The starting design is an antibody Fv that sits on a mostly helical face of an actinomycete valyl-tRNA synthetase sequence.

Target: MSFQAYLDTIEEKTGLTPRQLIEIAQSRGYDDASVKAGVILDWLKADYGLGRGHGMALVHVIKRGPQIDAKHVGTTGSHSDESDVLWLDGKATKPA

Starting Fv: VH: QVELVQSGAEVKKPGESLKISCKGSGYLSEFTYIGWVRQAPGKGLEWMGEISPGYDIIEYSPSFQGQVTISADKSISTAYLQWSSLKASDTAMYYCARYELFIPAFYYWGQGTLVTVSS VL: DIALTQPASVSGSPGQSITISCTGTSSDVLADLDVSWYQQHPGKAPKLMIYEDSKRPSGVSNRFSGSKSGNTASLTISGLQAEDEADYYCSSYDIDLDVFVFGGGTKLTVL

Computed backbone of the complex, before any changes:
């Protein structure tokens, strides 16, 4: 499953776009590098019912933004997306 | 190149403690997980749990929660599986294996550590 | 929780094609989850043969193909060879529960 597919599923489960969730996380200070992933994951589970797999996708975009590694190499890469930039503004607004 | 090298075979008695290791080589990303898989003699594969060394996130199978401890030392790229009190039913081959979060399939496997627990 | 059911054994002759099934115990549970397949020879660690339902890792023969339809995934081995005799496991990751599950395994005998 691609990284973008994880984010799309998060929107389906929560009713919020990834950008909306990032903005809420920022209001809680979770974009600070010192905040541990476990704190963010606990919040996402408690408030949105997200499991750790989906939660880790959000942890990434909260801490690093929409940029991802430029290439996958076989099954050893971190994702299978063709684009290096994640779409955060909701499934309904994706370009082409 | 990623390789996972596990500690050697163990022969133990019930009630003894044990900590086995899995040393990785190669790049670890923030999305890398190291899992532990048990295979009792003549039986199938069982996922025991996993650790994300980059974020110190640990997950256990419900069947193994409270039975083992999973840990890691990121500075030496090593994951651990440990028991405080071994039982004869812990006799099995134990594999470590690695996956990346968004490609959740174990591409890299250690060679296995045979643990024998008998009187 | 997800449980994965496989046949205990399958057999085929050299050169034939065989298929090993993997079915979720709850209806449609596998429809939304990626399935992977592992080959294990006696005394050896498992080897990943298929991931994301149908993709082959580098170095895996194109004689191995994977598919999924609804709640059933399938591993097909064409041009069966003696070295294909092994145990085969399907597996899936439940994103919502953060758990991996392996099927019970299928012993392939090449006759």
């Amino acid at each position: 499953m691609s990284f973008q597919a994880y984010l799309d599923t998060i929107e389906e489960k929560t009713g919020l776009t990834p950008r909306q969730l990032i903005e809420i996380a920022q209001s809680r200070g979770y974009d600070d590098a010192s905040v541990k992933a476990g704190v963010i994951l606990d919040w996402l589970k408690a408030d949105y019912g997200l499991g750790r797999g989906h939660g880790m996708a959000l942890v990434h975009v909260i801490k690093r933004g929409p940029q991802i590694d430029a290439k996958h190499v076989g099954t050893t890469g971190s994702h299978s997306d063709e684009s290096d930039v994640l779409w955060l503004d909701g499934k309904a607004t994706k370009p082409a | 190149q990623v390789e996972l090298v596990q500690s050697g075979a163990e022969v133990k008695k019930p009630g003894e403690s044990l900590k086995i290791s899995c040393k990785g080589s190669g790049y670890l990303s923030e999305f890398t997980y190291i899992g532990w898989v048990r295979q009792a003699p003549g039986k199938g594969l069982e996922w025991m749990g996993e650790i994300s060394p980059g974020y110190d996130i640990i997950e256990y199978s419900p069947s193994f929660q409270g039975q083992v401890t999973i840990s890691a030392d990121k500075s030496i790229s090593t994951a651990y599986l440990q028991w405080s009190s071994l039982k004869a039913s812990d006799t099995a081959m134990y594999y470590c294996a690695r996956y990346e979060l968004f490609i959740p399939a174990f591409y890299y496997w250690g060679q296995g550590t045979l643990v024998t627990v008998s009187s | 929780d997800i449980a994965l059911t496989q046949p205990a054994s399958v057999s085929g002759s050299p050169g034939q094609s065989i298929t090993i099934s993997c079915t979720g115990t709850s209806s449609d549970v596998l429809a939304d989850l990626d399935v992977s397949w592992y080959q294990q020879h006696p005394g050896k660690a498992p080897k990943l043969m298929i991931y994301e339902d149908s993709k082959r890792p580098s170095g895996v023969s194109n004689r191995f193909s994977g598919s999924k339809s609804g709640n059933t995934a399938s591993l097909t081995i064409s041009g069966l060879q003696a070295e294909d005799e092994a145990d085969y496991y399907c597996s899936s990751y439940d994103i919502d529960l953060d758990v991996f599950v392996f099927g019970g395994g299928t012993k392939l005998t090449v006759l």

Every structure and binding effect here is computed, not measured. Binder residues carry HC (heavy chain) or LC (light chain), unprefixed residues are the target's, and numbering is sequential along each chain.

HC Phe31, HC Tyr55, HC Ile57, HC Leu101 and HC Phe102 cover a patch that includes Phe3, Tyr6, Ala37, Met56 and His60. Around them, HC Glu30 pairs with Arg64, HC Glu59 with Arg52, and LC Asp96 with Lys13. Each step modifies the best design so far, the parent.

Step 1 combines HC Glu30→Pro and LC Ile95→Asp, and one would expect this variant to bind more tightly than the parent. LC Asp95 trades a Tyr6 contact for hydrogen bonds to His54 and the Gly53 and His54 backbone, near a helix start where carboxylates often fit well. The proline gives up polar links to His60 and Arg64 and touches His72. Neither substitution is isolated, and both carry forward.

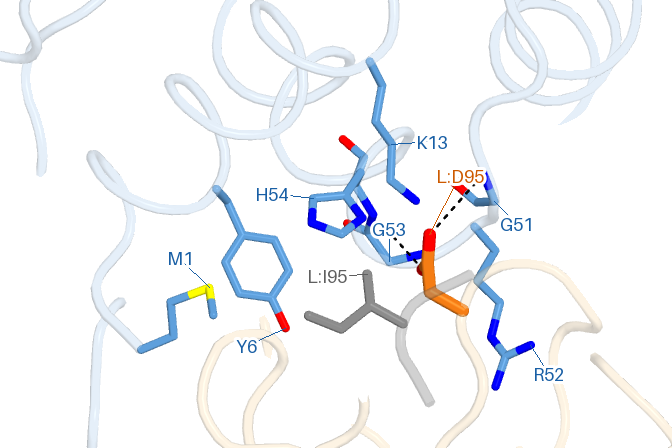
LC Ile95→Asp beside Gly53 and His54, with the old side chain gray, the new one orange and target residues blue. The close-ups each come from a single predicted structure, whose polar contacts are dashed; only those that persist from model to model count as bonds in the text.

Step 2 is HC Phe31→Leu, which, put simply, is predicted to make the binder stick more tightly. Leucine loses Phe3 but keeps His60 and His72, while HC Tyr55, HC Ile57 and HC Leu101 add contacts along the Met56–His60 stretch. The smaller side chain may let its neighbours settle closer. It is kept.

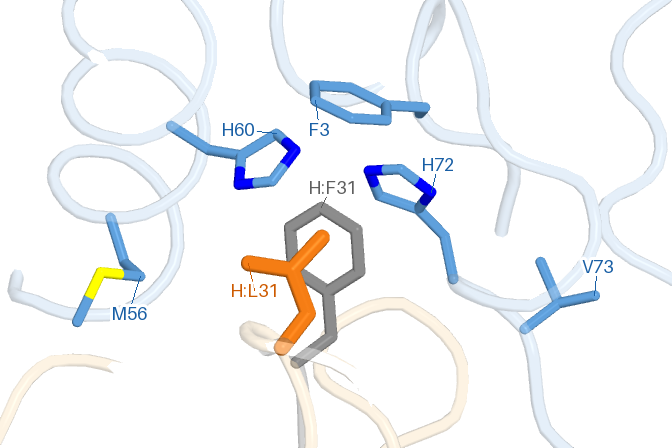
HC Phe31→Leu with Phe3, His60 and His72.

Introduced in step 3, HC Pro30→Asp is a roughly neutral change for modelled binding. A salt bridge to Arg64 replaces contact with His60, but the bridge from HC Glu59 to Arg52 disappears, as do contacts with Lys71 and Gly74. Gains and losses plausibly cancel, and the parent stays.

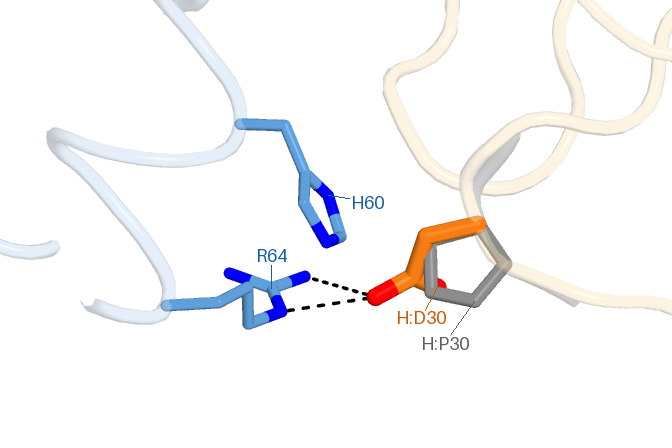
HC Pro30→Asp with His60 and Arg64.

Step 4 assesses HC Leu31→Asn, and the variant is computed to bind far less strongly than the parent. Asparagine only grazes His60 and His72, and both HC Pro30 and HC Tyr55 lose hold of His60. Since the two side chains are similar in size, the site seems to want a nonpolar one.

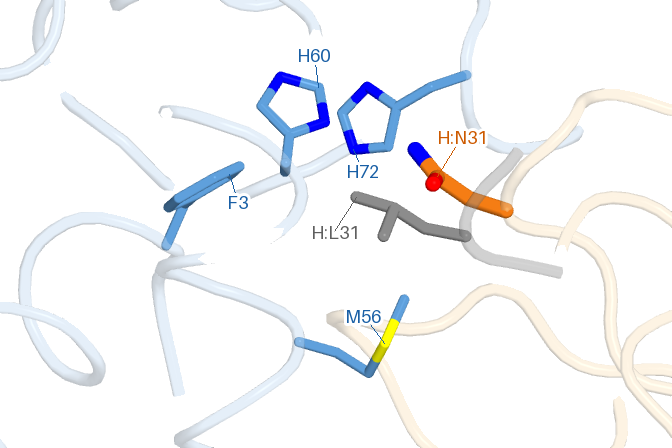
HC Leu31→Asn with Met56, His60 and His72.

For step 5, consider HC Glu100→Asp with LC Tyr93→Leu, a pair that worsens predicted binding. The shorter acid hardly reaches Val73 and Gly74, where glutamate rests. LC position 93 is marginal to Arg52 either way. Lost reach is one possible cause, though the tyrosine could also support the binder's own loops.

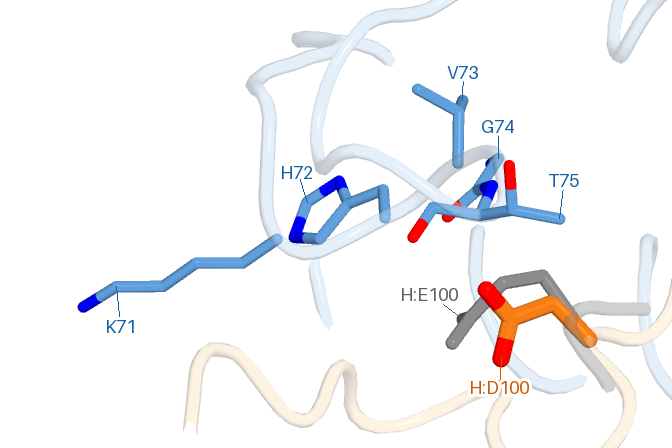
HC Glu100→Asp with Val73 and Gly74.

Taken together in step 6, HC Pro30→Asp and HC Ile57→Val are expected to give tighter binding than the parent. Aspartate again bridges to Arg64. Valine keeps Ala37, Leu41 and Met56 but releases Arg52, and HC Tyr33 now meets Met56. Because the aspartate alone is neutral in step 3, valine appears to make the difference, at least in this pairing. Both carry forward.

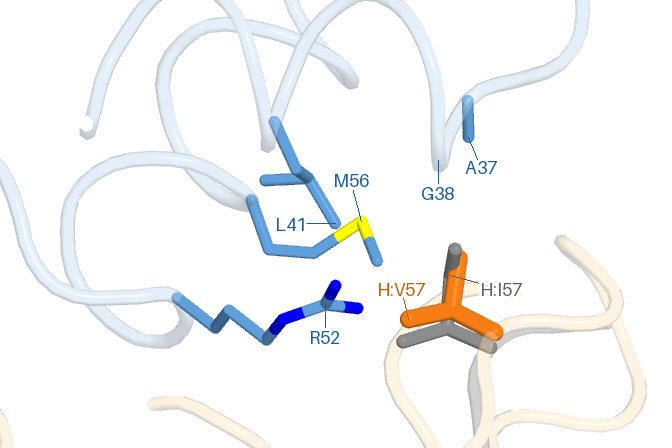
HC Ile57→Val with Ala37, Leu41, Arg52 and Met56.

Step 7 pairs HC Tyr55→Leu with HC Glu59→Met, and one would expect much weaker binding. Tyrosine spans Ala37, Met56, His60 and Lys63 and hydrogen-bonds to His60, whereas leucine reaches only Met56. Methionine lies against Arg52 but cannot pair with its charge. LC Asp98 picks up that pairing, apparently without making up the loss.

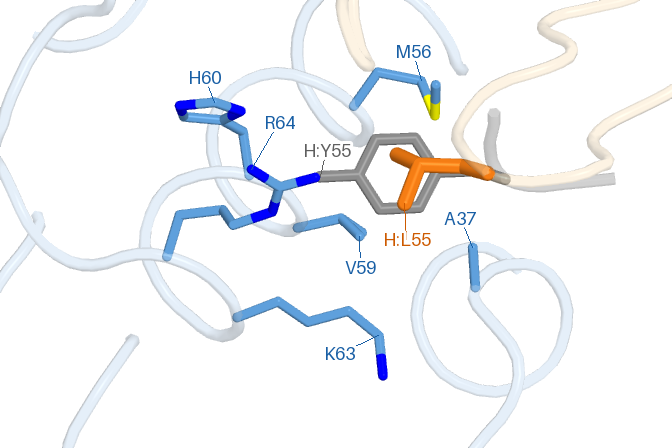
HC Tyr55→Leu with Ala37, Met56, His60 and Lys63.

Step 8 brings HC Tyr27→Trp, HC Tyr55→Leu and HC Phe102→Ile, which make the modelled binder stick far less tightly. Tryptophan leaves Lys71, and leucine again lacks the His60 hydrogen bond. Isoleucine keeps Phe3 and finds His72, but loses Ser2, Tyr6, Ala57 and a backbone hydrogen bond to Met1. Any of these losses could contribute.

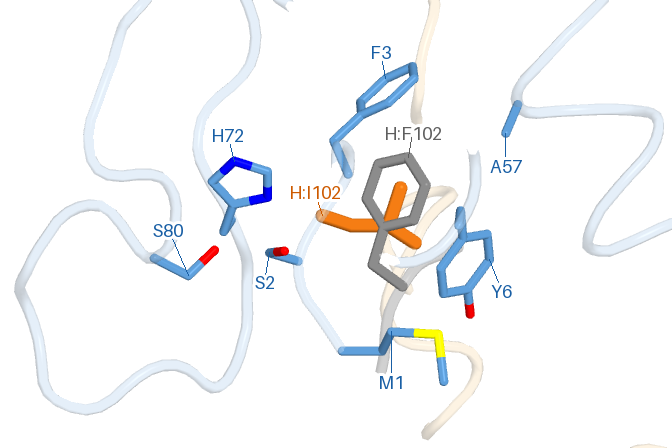
HC Phe102→Ile with Met1, Phe3, Tyr6, Ala57 and His72.

Introduced together in step 9, HC Asp30→Glu and LC Asp95→Ser are about neutral for predicted binding. Glutamate keeps the Arg64 bridge and adds hydrogen bonds to His72, while serine abandons those to Gly53 and His54. A gain at one site may be masking a loss at the other. Neither is kept.

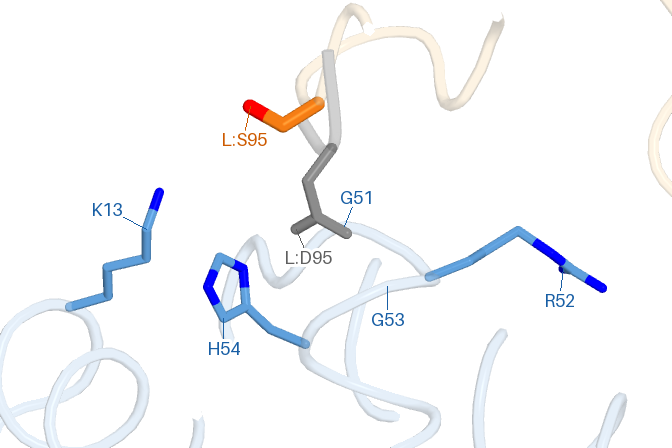
LC Asp95→Ser with Gly51, Gly53 and His54.

Step 10 assesses HC Ser29→Gly with HC Tyr33→Pro, and computed binding is far weaker than the parent's. Their respective contacts with His72 and Met56 vanish, and the Fv shifts on the target. Glycine loosens a backbone and proline restricts it, so the first HC loop may be changing shape.

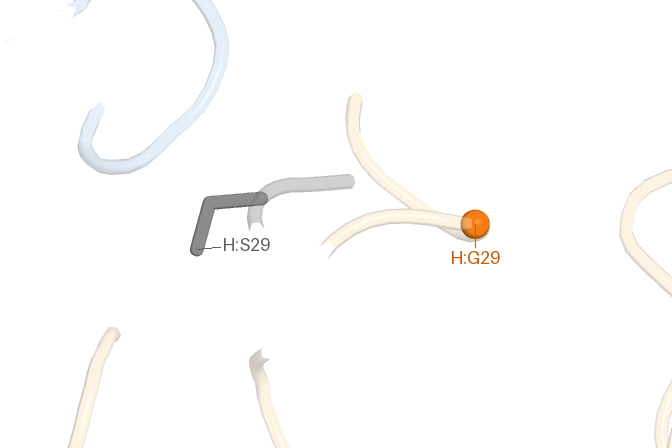
HC Ser29→Gly, with the old binder laid onto the new pose and no target residue near enough to draw.

For step 11, consider HC Ile103→Tyr with HC Pro104→Tyr, which sharply worsens predicted binding. The original residues hardly touch the target. The first tyrosine reaches His72, His79 and the Ser80 backbone, and the second reaches Tyr6, but contacts elsewhere with Ala37, Met56 and Lys71 go. Added bulk, or losing the proline's rigidity, may disturb the wider fit.

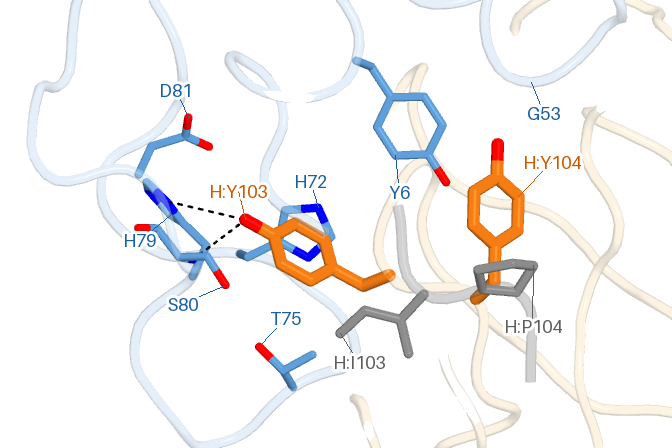
HC Ile103→Tyr and HC Pro104→Tyr with Tyr6, His72, His79 and Ser80.

Taken as a set in step 12, HC Ser29→Arg, HC Ser52→Leu and HC Tyr107→Gln are predicted to tighten binding. Arginine exchanges His72 for Gly74 and a hydrogen bond to Ser78, while HC Asp30 gains hydrogen bonds to His72. Leucine settles onto Met56, which serine only brushes, as HC Tyr33 and HC Val57 let go of it. Glutamine drops the Thr75 contact. The credit cannot be divided, and all three carry forward.

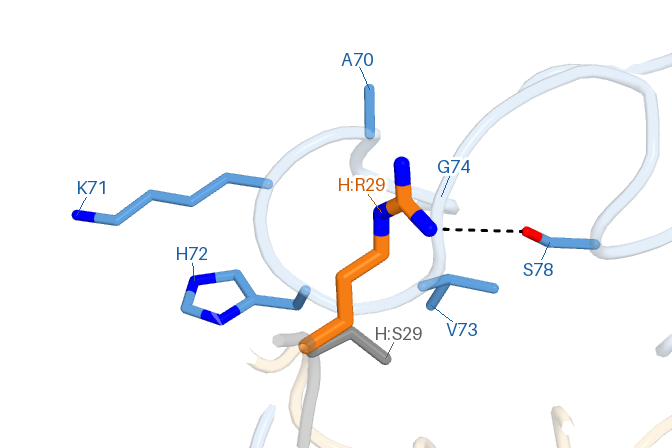
HC Ser29→Arg with His72, Gly74 and Ser78.

Step 13 combines HC Leu31→Tyr and LC Tyr93→Gln, and one would expect far weaker binding than the parent's. The new tyrosine adds His72, Val73 and a hydrogen bond to His60, yet HC Arg29 loses its bond to Ser78 and HC Asp30 its backbone bond to His72. Crowding by the ring would fit step 2, although the glutamine, which loses a faint Gly53 contact, may share the blame.

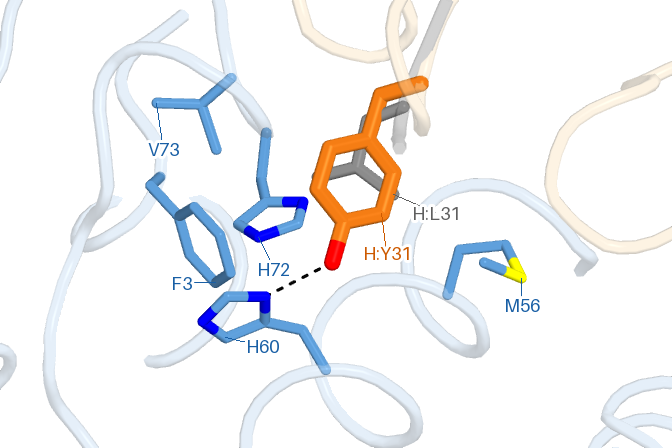
HC Leu31→Tyr with Met56, His60, His72 and Val73.

Step 14 is HC Glu59→Asp, which leaves the modelled binder sticking about as before. The shorter acid still forms the Arg52 salt bridge, suggesting that charge matters more than length here. The parent stays.

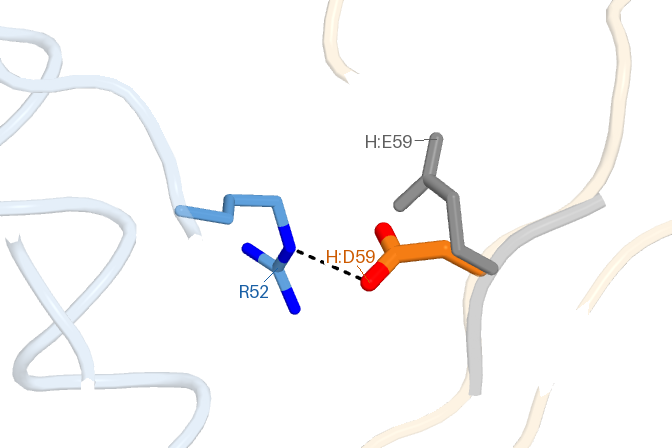
HC Glu59→Asp with Arg52.

Introduced in step 15, HC Arg29→Gly and HC Gly54→Ala are roughly neutral for computed binding and are not kept. The arginine's Ser78 hydrogen bond goes, but HC Tyr27 gains hydrogen bonds to Thr75, perhaps compensating. HC position 54 has no stable target contact either way. Glycine's acceptability here hints that proline is the larger problem in step 10.

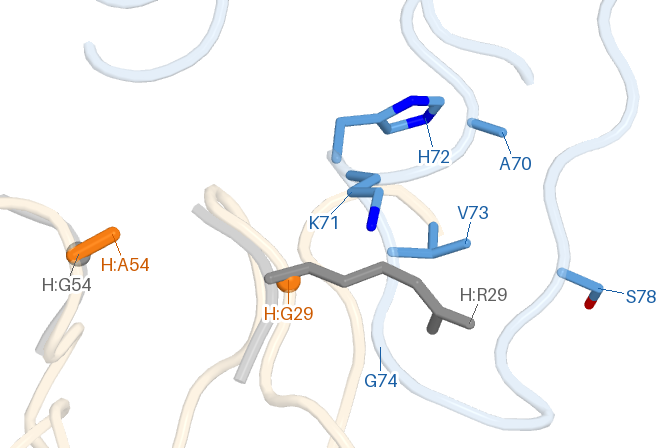
HC Arg29→Gly and HC Gly54→Ala with His72, Gly74 and Ser78.

Step 16 assesses HC Arg29→Ser with HC Phe102→Trp, and the variant is predicted to bind less strongly than the parent. Serine trades Gly74 and Ser78 for His72, and HC Asp30 loses its His72 hydrogen bonds. Tryptophan touches Phe3 and His72 but gives up Tyr6, Ala57, His79 and the Met1 backbone bond. Given step 15, a poor fit of the larger ring is the likelier cause.

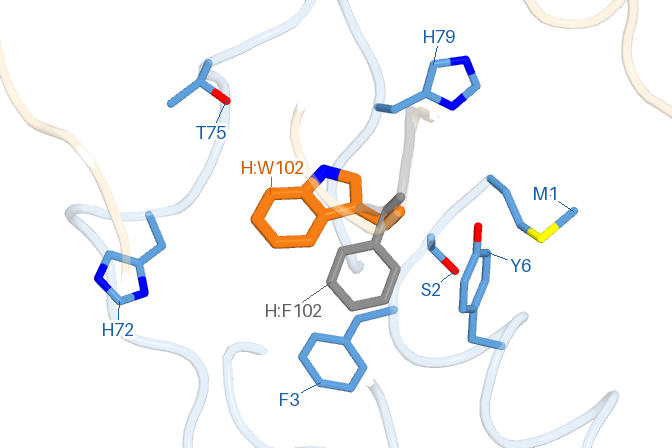
HC Phe102→Trp with Met1, Phe3, Tyr6, His72 and His79.

The best design overall comes from step 12 and is predicted to bind far better than the start. It carries HC Ser29→Arg, HC Glu30→Asp, HC Phe31→Leu, HC Ser52→Leu, HC Ile57→Val, HC Tyr107→Gln and LC Ile95→Asp.

Final Fv: VH: QVELVQSGAEVKKPGESLKISCKGSGYLRDLTYIGWVRQAPGKGLEWMGEILPGYDVIEYSPSFQGQVTISADKSISTAYLQWSSLKASDTAMYYCARYELFIPAFQYWGQGTLVTVSS VL: DIALTQPASVSGSPGQSITISCTGTSSDVLADLDVSWYQQHPGKAPKLMIYEDSKRPSGVSNRFSGSKSGNTASLTISGLQAEDEADYYCSSYDDDLDVFVFGGGTKLTVL

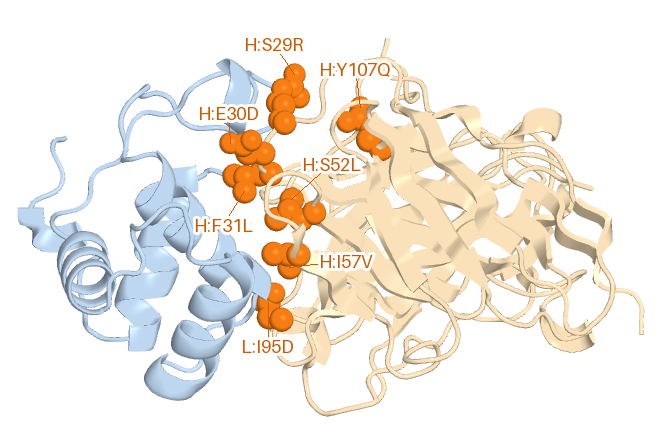
The final complex, with the target pale blue, the binder pale orange and side chains that differ from the start as orange spheres.

Against this target, the predictions favor a closely fitted nonpolar core: HC Leu31 against Met56 and His60, HC Leu52 and HC Leu101 on Met56, and a small HC Val57 by Leu41. They also favor keeping HC Tyr55, with its His60 hydrogen bond, and HC Phe102 on Phe3, Tyr6 and Ala57, although both are only replaced alongside other residues.

At the rim they favor acids, at HC position 30 for Arg64, HC position 59 for Arg52 and LC position 98 for Lys45. Either aspartate or glutamate can make the first two bridges. LC Asp95 is less certain, since its early hydrogen bonds do not persist in the final model, and HC position 29 seems to allow some variety. The things to avoid are asparagine or an aromatic ring at HC position 31, proline at HC position 33, and paired tyrosines at HC positions 103 and 104. A bulkier side chain can add contacts of its own while the interface as a whole is predicted to weaken.